# Side chains at a nanobody interface with an AbiEii/AbiGii family protein

The target is a nucleotidyl transferase AbiEii/AbiGii toxin family protein from the Terrabacteria group.

Target sequence: MAESKLLLQQKALQDEASEVADELRLYELLSQAGEPVRVGSSALGLMVWRDLDMTVKCSRLNQQLTAQIASELMLHAGVRELKFINDTGVYNTDPAYPDGLYIGLKYKSQRGKEWKMDIWFVDEPERQPDLKHIVTMPEQLTQERREAILQIKSDWASRDEYGKTVRSYDIYTAVLEENIRTPEQFQAWLGQRSMNKE

Starting nanobody, numbered sequentially along the chain: EVQLVESGGRLVRTGGSLRLSCAASGRTSSIIYTGWFRQAPGKEREVVAAIFSSGRFTWHADFVKGRFTISRDNAKNTVYLQMNSLKPEDTAVYYCAAYAYDPSDGYAVLYWGQGTQVTVSS

The predicted pose of the binder on its target:
């Protein structure tokens, strides 16, 4: 039986993500600061675009070491853009999230493809939502639900709301908790959610 | 190809304690975390606790509120669930599971043990 097109595309992106991580020696570099764990769509098998998300579990946040790692990444030939954010102490204004240090980069792979990477360093990993998601979501991801998520993500990838008022986690919640299966149902669900939260 | 064998489930009285064990074999280097799940009759299976491969990071569900503690003995590739202050609502089949990369898929999946029954009498 042929697999769905979206599942095949997801698998190809997974293979490419592993290549990119190897090209950057990403696990080796990040291990200097803690225990790196792939999170988000590349960990869960829910990829529709070239994003590779990592969380590094640290015993203690170390900005000097994180800056050193950022410097090494920045010097790699394919890295064109790197962003550093200190989201600790007074800069962390959302009590739902732990303190963190962030490296974001845009990397042109050896295949010539643009990759976006979000890397968070945390020392309270039990409070990090993306680590909670890889604990709570995998048991719920049936093939039917995976296909629904990929369909909705693919439909929403180009919309202006995406990445602003609508995020991948909203899609995951809708499919896994509210039995949403199509982009049309997801849009209706979003509308109802807005009315209920007035 | 991660194999998990649970043990330690039995009948205990309310307020009692019990320790579950989960021995892992096979491709244990691919494991991201090992966790305990439970399924009571007529209910969906739910995650109880998880311990990541370094042993330093653990996660516990709110409903166990410090009564259960997950831990690891790396020398034996064994993960434990210490269950204290047991209540009748803790009665369930407890499953060990490993979240591990599958080389053919490129992402991680759960590998399951057979389960061990815990019964808490009133």
């Amino acid at each position: 039986m042929a697999e769905s097109k979206l599942l095949l595309q997801q698998k190809a992106l997974q293979d490419e993500a592993s290549e990119v991580a190897d090209e950057l020696r990403l696990y080796e570099l990040l291990s200097q600061a803690g225990e790196p764990v792939r999170v988000g769509s590349s960990a869960l098998g829910l990829m529709v675009w070239r994003d590779l998300d990592m969380t590094v579990k640290c015993s203690r946040l170390n900005q000097q070491l994180t800056a050193q790692i950022a410097s090494e990444l920045m010097l790699h030939a394919g890295v064109r853009e790197l962003k550093f954010i200190n989201d600790t102490g007074v800069y962390n204004t959302d009590p739902a999230y732990p303190d963190g240090l962030y490296i974001g980069l845009k990397y042109k792979s050896q295949r010539g493809k643009e990759w976006k990477m979000d890397i968070w360093f945390v020392d309270e990993p039990e409070r990090q939502p993306d680590l909670k998601h890889i604990v709570t979501m995998p048991e719920q991801l049936t093939q039917e639900r995976r296909e629904a998520i990929l369909q909705i993500k693919s439909d929403w990838a180009s919309r202006d709301e995406y990445g602003k008022t609508v995020r991948s986690y909203d899609i995951y919640t809708a499919v896994l908790e509210e039995n949403i299966r199509t982009p049309e149902q997801f849009q209706a669900w979003l509308g109802q959610r807005s009315m209920n939260k007035e | 190809e991660v194999q998990l064998v649970e043990s330690g489930g039995r009948l205990v009285r309310t307020g009692g304690s019990l320790r579950l064990s989960c021995a892992a074999s096979g491709r244990t280097s691919s494991i991201i975390y090992t966790g305990w799940f439970r399924q009571a009759p007529g209910k969906e299976r739910e995650v109880v606790a998880a311990i990541f491969s370094s042993g330093r990071f653990t996660w516990h569900a709110d409903f166990v509120k410090g009564r259960f503690t997950i831990s690891r003995d790396n020398a034996k590739n064994t993960v434990y669930l210490q269950m204290n202050s047991l209540k009748p609502e803790d009665t369930a089949v407890y499953y060990c599971a490993a979240y591990a990369y599958d080389p053919s898929d490129g992402y991680a999946v759960l590998y399951w043990g057979q389960g061990t029954q815990v019964t808490v009498s009133s």

All structures and effects described here are computed predictions, not measurements, and real binding may differ.

## The CDR2 and CDR3 loops

Round 1 makes S54T, Y99D and Y107E in the starting design, our first template. The predicted interaction with the target suffers greatly. In the template, binder Ser54 hydrogen-bonds to target Glu35. Binder Tyr99 bonds to the backbone of target Ala43 and rests on Ile134 and Pro138, while binder Tyr107 lies against target Gln14, Leu44, Gly45 and Arg146. The variant cannot be placed reliably. Putting acids where rings pack is plausibly costly, but the three changes are not separated.

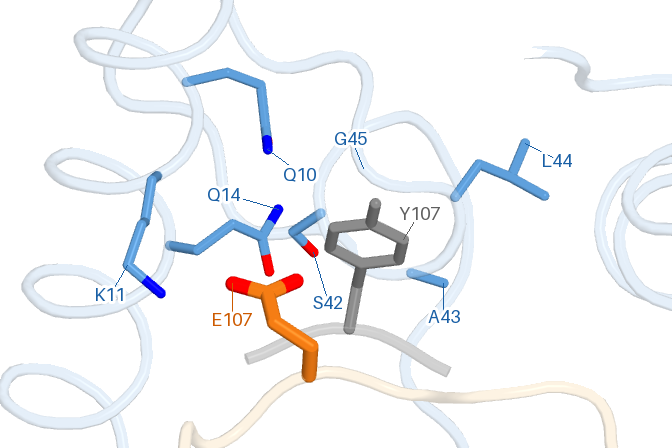
Y107E laid onto the template's pose near target Gln14, Leu44 and Gly45, with the old side chain gray, the new one orange and target residues blue. Here and below, any dashes link polar atoms that lie close in one sampled model; only those that persist from model to model count as bonds in the text.

In round 2 the binder is altered by R56D. Its predicted grip stays about as it was. Binder Arg56 only grazes target Ser59, whereas Asp56 forms a salt bridge with target Lys57. However, binder Phe52 loses contact with that lysine, and binder Trp59 with target Lys132. The gain and losses may cancel, and the template is kept.

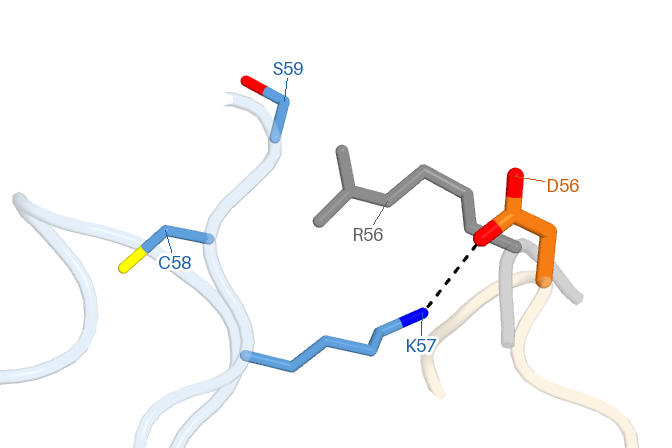
R56D beside target Lys57, Cys58 and Ser59.

For round 3, our model estimates that Y107T greatly diminishes binding. Threonine still reaches target Gln14 but gives up Leu44, Gly45 and Arg146, and a new contact between binder Phe52 and target Leu131 does not compensate. A short side chain apparently cannot span the surface that the ring covers.

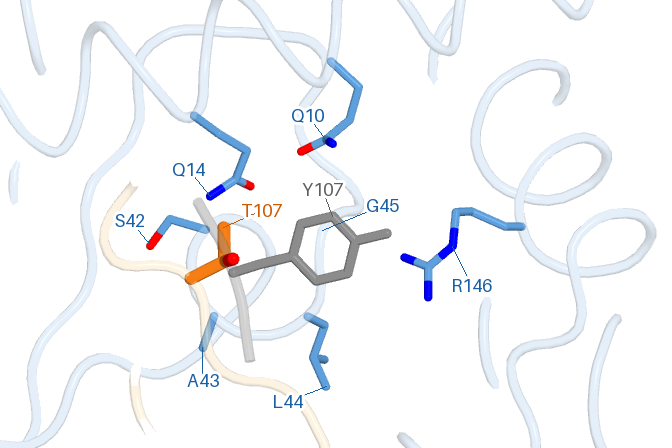
Y107T among target Gln14, Leu44, Gly45 and Arg146.

In round 4, the model says S104Y leaves the strength of the interface about the same. Serine and tyrosine alike only brush target Lys11, so the added ring seems to find little to rest on. Elsewhere, binder Phe52 gains target Val37 and binder Trp59 loses target Lys132. The template keeps Ser104.

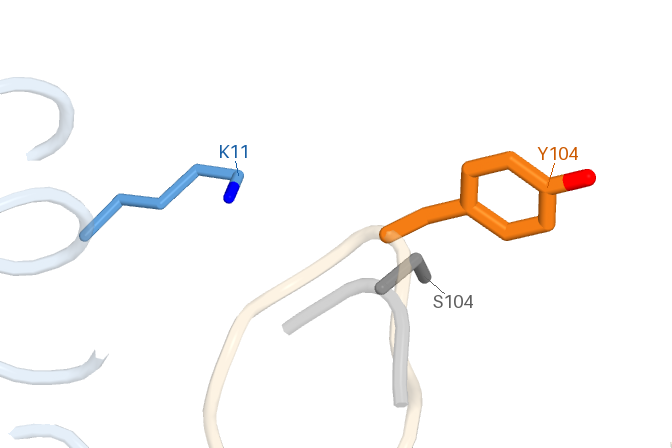
S104Y near target Lys11.

The thing to know about round 5, which combines Y99K, D105S and Y107T, is that it is predicted to weaken the interaction severely. No dependable bound arrangement emerges. Binder Asp105 has only a glancing contact with target Lys11 and Gln14, so the tyrosines are the likelier losses, especially as Y107T is damaging alone.

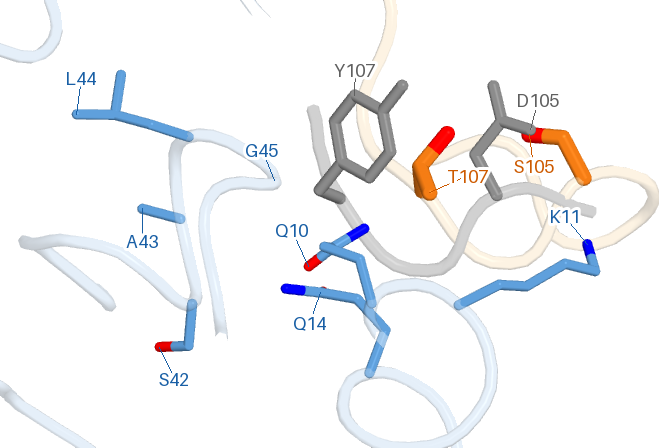
Y107T and D105S laid onto the template's pose near target Lys11, Gln14, Leu44 and Gly45.

## CDR1 and its neighboring loops

Round 6 pairs Y33L with Y101V, and the modelled interaction suffers greatly. In the template, binder Tyr33 lies against target Ile134 and Val135 and hydrogen-bonds to their backbone, while binder Tyr101 merely skims target Tyr27 and Arg38. The variant's placement is too uncertain to read. Leucine offers neither a ring nor a side-chain hydrogen bond, which makes position 33 the likelier cause, though it is not isolated.

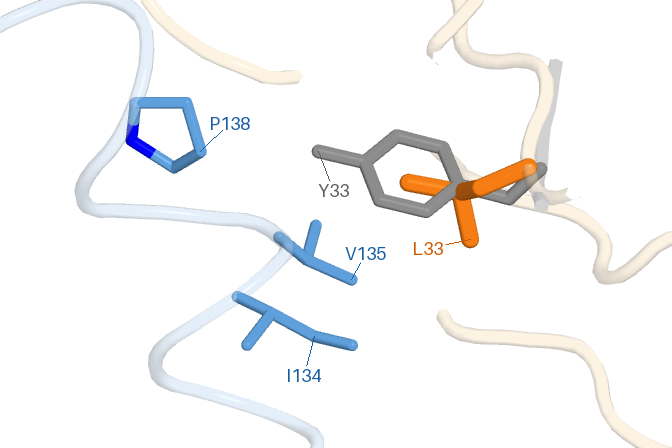
Y33L laid onto the template's pose beside target Ile134, Val135 and Pro138.

In round 7 the binder is altered by Y33W and F57T. Its predicted grip is thereby tightened. Binder Trp33 keeps the packing on target Ile134 and Val135, and the backbone bond to Ile134 though not to Val135. Binder Thr57 touches target Lys57 and Pro125 as phenylalanine does, and adds side-chain and backbone hydrogen bonds to target Glu35.

Nearby, binder Phe52 trades target Lys57 for the hydrophobic Val37 and Leu131, and binder Arg45 settles against target Glu139. Binder Ser53 loses its bond to target Glu35, and binder Tyr99 its contact with target Ile134. Either change could supply the benefit, and both enter the template.

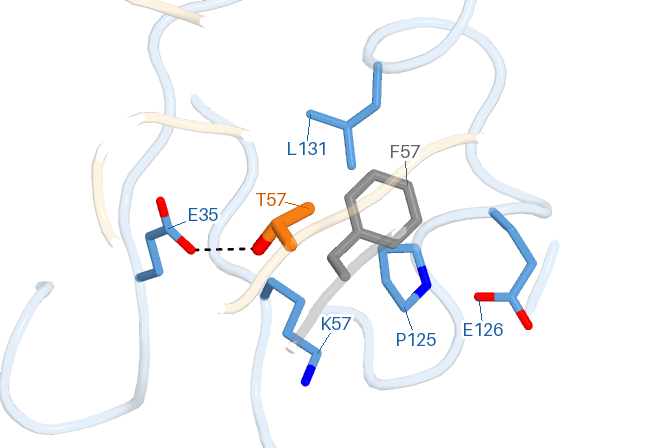
F57T among target Glu35, Lys57 and Pro125.

Round 8 applies Y107T to this template, and our model estimates that it diminishes binding. Here binder Tyr107 rests on target Gly45 and Arg146, whereas threonine only grazes Gln10 and Gln14. Binder Arg45 also loses its packing against target Glu139. The penalty is smaller than in round 3, but again suggests that reach matters, and Tyr107 stays.

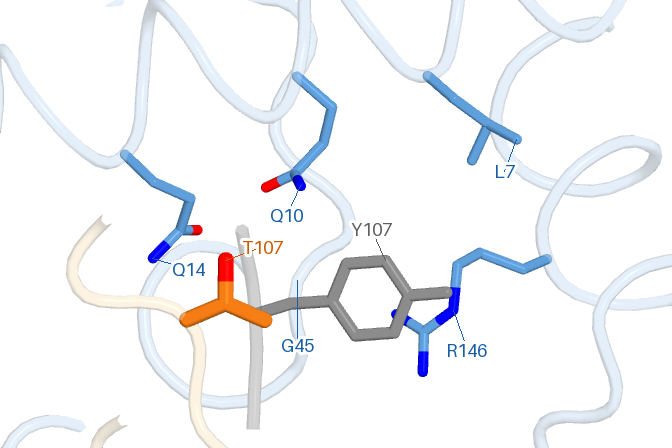
Y107T with target Gln10, Gln14, Gly45 and Arg146.

In round 9, the model says W33T greatly weakens the interface. Threonine scarcely reaches target Ile134, losing the backbone hydrogen bond and the packing on Ile134 and Val135. Packing also lapses between binder Arg45 and target Glu139, and between binder Tyr107 and target Gly45. Taken with the tyrosine and leucine variants, this suggests that the target helix favors a large ring bearing a hydrogen-bond donor.

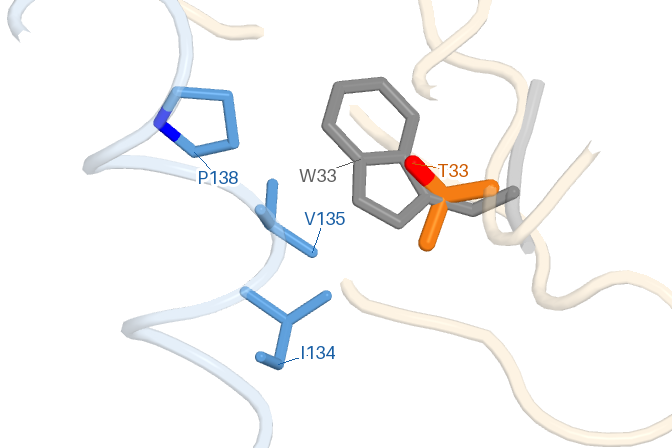
W33T facing target Ile134, Val135 and Pro138.

The thing to know about A108P, in round 10, is that it is expected to strengthen the interaction. Binder Ala108 lightly touches target Ala43 and Arg146, and proline adds only a faint contact with Gly45, so the contacts do not explain the gain. Proline restricts the backbone and may steady the loop beside binder Tyr107. Pro108 joins the template.

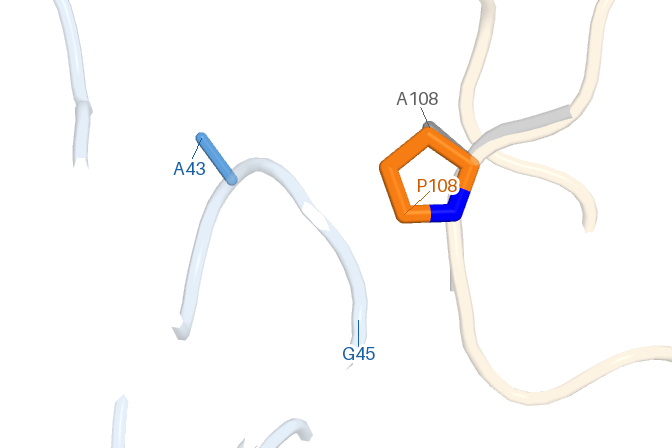
A108P next to target Ala43 and Gly45.

## CDR2 and the patch around target Val37

Round 11 combines F52L and S53F, and the predicted interaction suffers. Binder Phe52 nestles against target Val37, Leu131, Ile134 and Val135, of which leucine retains only Val37. Binder Phe53, like the serine it replaces, hardly meets target Glu35. Target Glu126 also loses a hydrogen bond from binder His60 and a salt bridge from binder Lys65. Poorer coverage of the hydrophobic patch is a reasonable explanation, although S53F may contribute.

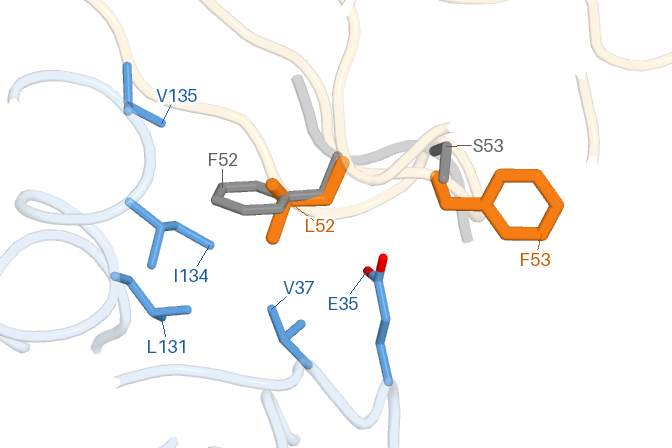
F52L and S53F with target Glu35, Val37, Leu131, Ile134 and Val135.

In round 12 the binder is altered by F52Y, T58P and Y99I. Its modelled grip is thereby loosened sharply. Binder Tyr52 keeps the hydrophobic contacts and adds a bond to the backbone of target Leu131. Binder Pro58 gives up a slight contact with target Glu126. Binder Ile99 stays on target Pro138 but cannot bond to Ala43, while binder Tyr101 gains target Gln14. The lost bond, or backbone strain from proline, may outweigh the gains, but no single change can be blamed.

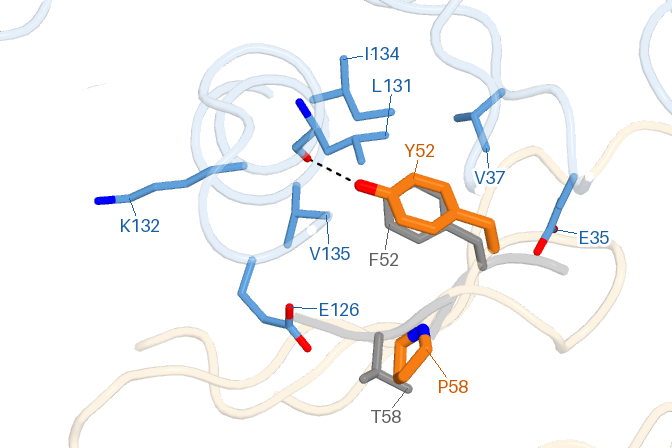
F52Y and T58P with target Val37, Glu126, Leu131, Ile134 and Val135.

For round 13, our model estimates that F52N greatly diminishes binding. Asparagine hydrogen-bonds to target Glu35 but abandons the whole hydrophobic patch. Binder Ser54 also stops packing against target Glu35, and binder His60 loses its bond to target Glu126. This isolated change suggests that a polar contact is a poor substitute for a ring covering nonpolar surface. The template keeps Phe52.

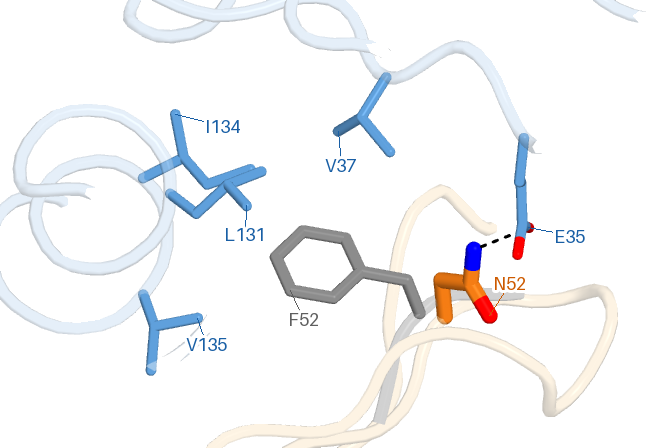
F52N among target Glu35, Val37, Leu131, Ile134 and Val135.

## Around target Glu35, Glu126 and Ala43

In round 14, the model says T57F with W59R weakens the interface. Binder Phe57 lies against target Glu35, Lys57 and Pro125 but lacks threonine's hydrogen bonds. Binder Arg59 keeps target Lys132 and bonds to the backbone of Glu126, yet loses tryptophan's contacts with Val135 and Thr136.

Binder Pro108 gains target Ala43, but binder His60 and Lys65 release target Glu126, and binder Gly106 loses its backbone bond to target Gln10. Either change could account for the decline, and neither is kept.

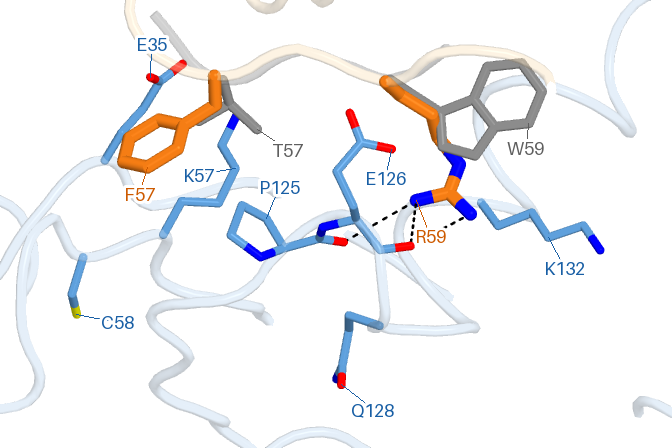
W59R and T57F with target Glu35, Lys57, Pro125, Glu126 and Lys132.

The thing to know about Y99V, in round 15, is that it is predicted to weaken the interaction. Valine still meets target Pro138 but has no hydroxyl to offer the backbone of Ala43. Binder Tyr101 and Pro108 gain target Gln14 and Leu44 respectively, while binder Trp59 loses target Thr136 and binder Lys65 loses target Glu126. As with isoleucine, hydrophobic contact alone appears not to replace tyrosine.

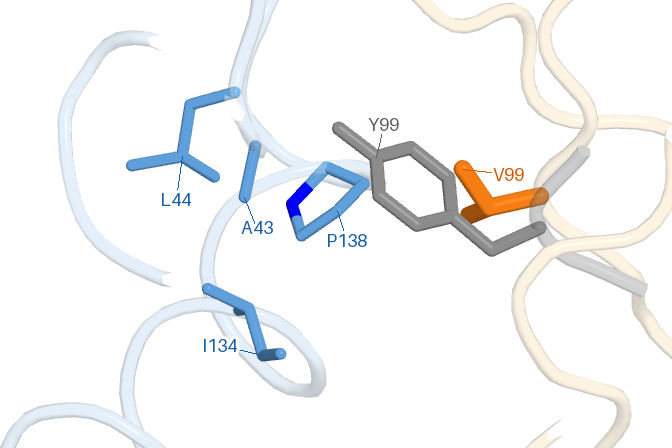
Y99V among target Ala43, Leu44, Ile134 and Pro138.

Round 16 brings together T57R, Y107H and P108A, and the computed interaction suffers greatly. Binder Arg57 loses the bonds to target Glu35 and lies against target Lys57, a like charge. Binder His107 retains target Gly45 and Arg146, while binder Ala108 only brushes target Ala43. The links from binder His60 and Lys65 to target Glu126 disappear, as does that from binder Gly106 to target Gln10. Undoing the proline of round 10 probably adds to the cost, but the shares are unknown.

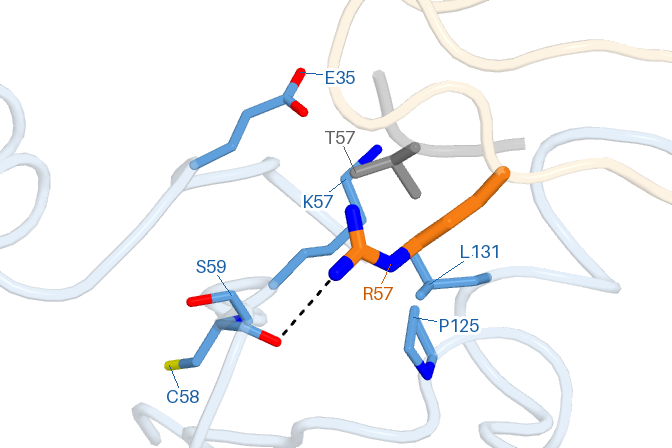
T57R beside target Glu35, Lys57 and Pro125.

In round 17 the binder is altered by S54K, R56D and D105A. Its predicted grip is thereby tightened. Binder Lys54 gives up serine's side-chain bond to target Glu35, keeps the backbone bond and packing, and reaches target Tyr27. Where binder Arg56 only skims target Glu35, Asp56 makes a backbone bond to it and a salt bridge to target Lys57. This brings two acids close together, which the positive charge of binder Lys54 may ease.

Binder position 105 has no stable contact before or after. R56D alone is neutral on the earlier template, so its value may depend on its neighbors. All three changes are carried forward, with none singled out.

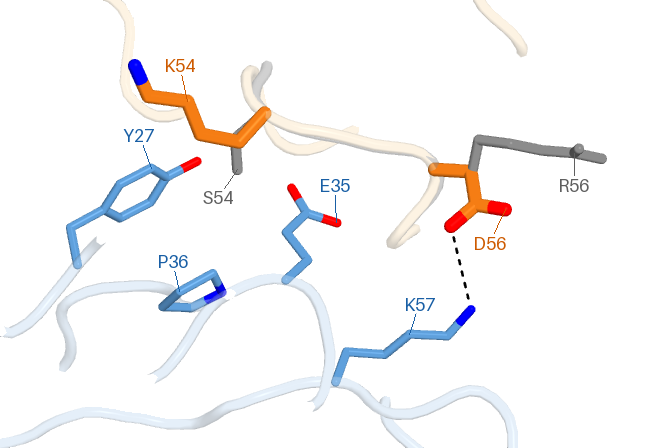
S54K and R56D with target Tyr27, Glu35 and Lys57.

## The whole interface

The best design of the series comes from round 17. It carries Y33W, S54K, R56D, F57T, D105A and A108P, has a confidently modelled interface, and is predicted to bind far better than the start.

Final sequence: EVQLVESGGRLVRTGGSLRLSCAASGRTSSIIWTGWFRQAPGKEREVVAAIFSKGDTTWHADFVKGRFTISRDNAKNTVYLQMNSLKPEDTAVYYCAAYAYDPSAGYPVLYWGQGTQVTVSS

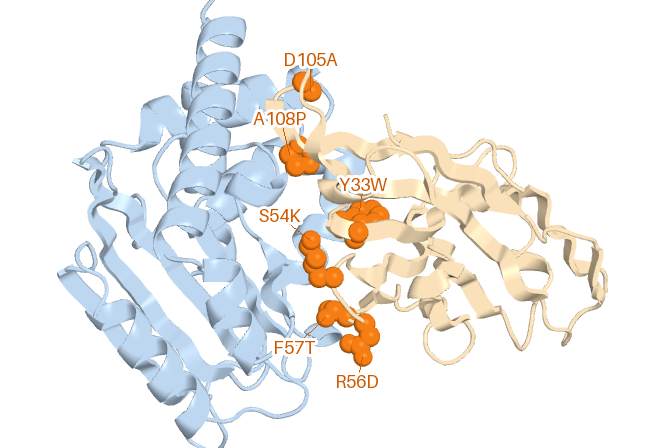
The final complex, with the target pale blue, the binder pale orange and side chains that differ from the start as orange spheres.

The predictions favor aromatic side chains along the target's helical stretch from Leu131 to Pro138. Binder position 33 suits a large ring that can bond to the target backbone, position 52 a phenylalanine covering the hydrophobic patch, and position 99 a tyrosine reaching from target Pro138 to Ala43. Binder Trp59 covers target Lys132, Val135 and Thr136, though its role is never isolated. Beside this stretch, they favor binder Tyr107 against target Gly45 and Arg146, followed by proline at 108.

At the polar edge, the favored combination is binder Lys54, Asp56 and Thr57, which bond to target Glu35 and place an acid beside target Lys57. Binder Thr58 and His60 hold target Glu126. Binder Phe37, Arg45, Leu110 and Trp112 surround target Glu139, but are never varied.

The predictions argue against small or aliphatic replacements for the rings at binder positions 33, 52, 99 and 107. Combinations that put charges at 99 or 107, or remove the hydrogen bonds of Thr57, also fare poorly, and added bulk at the peripheral position 104 brings no expected gain.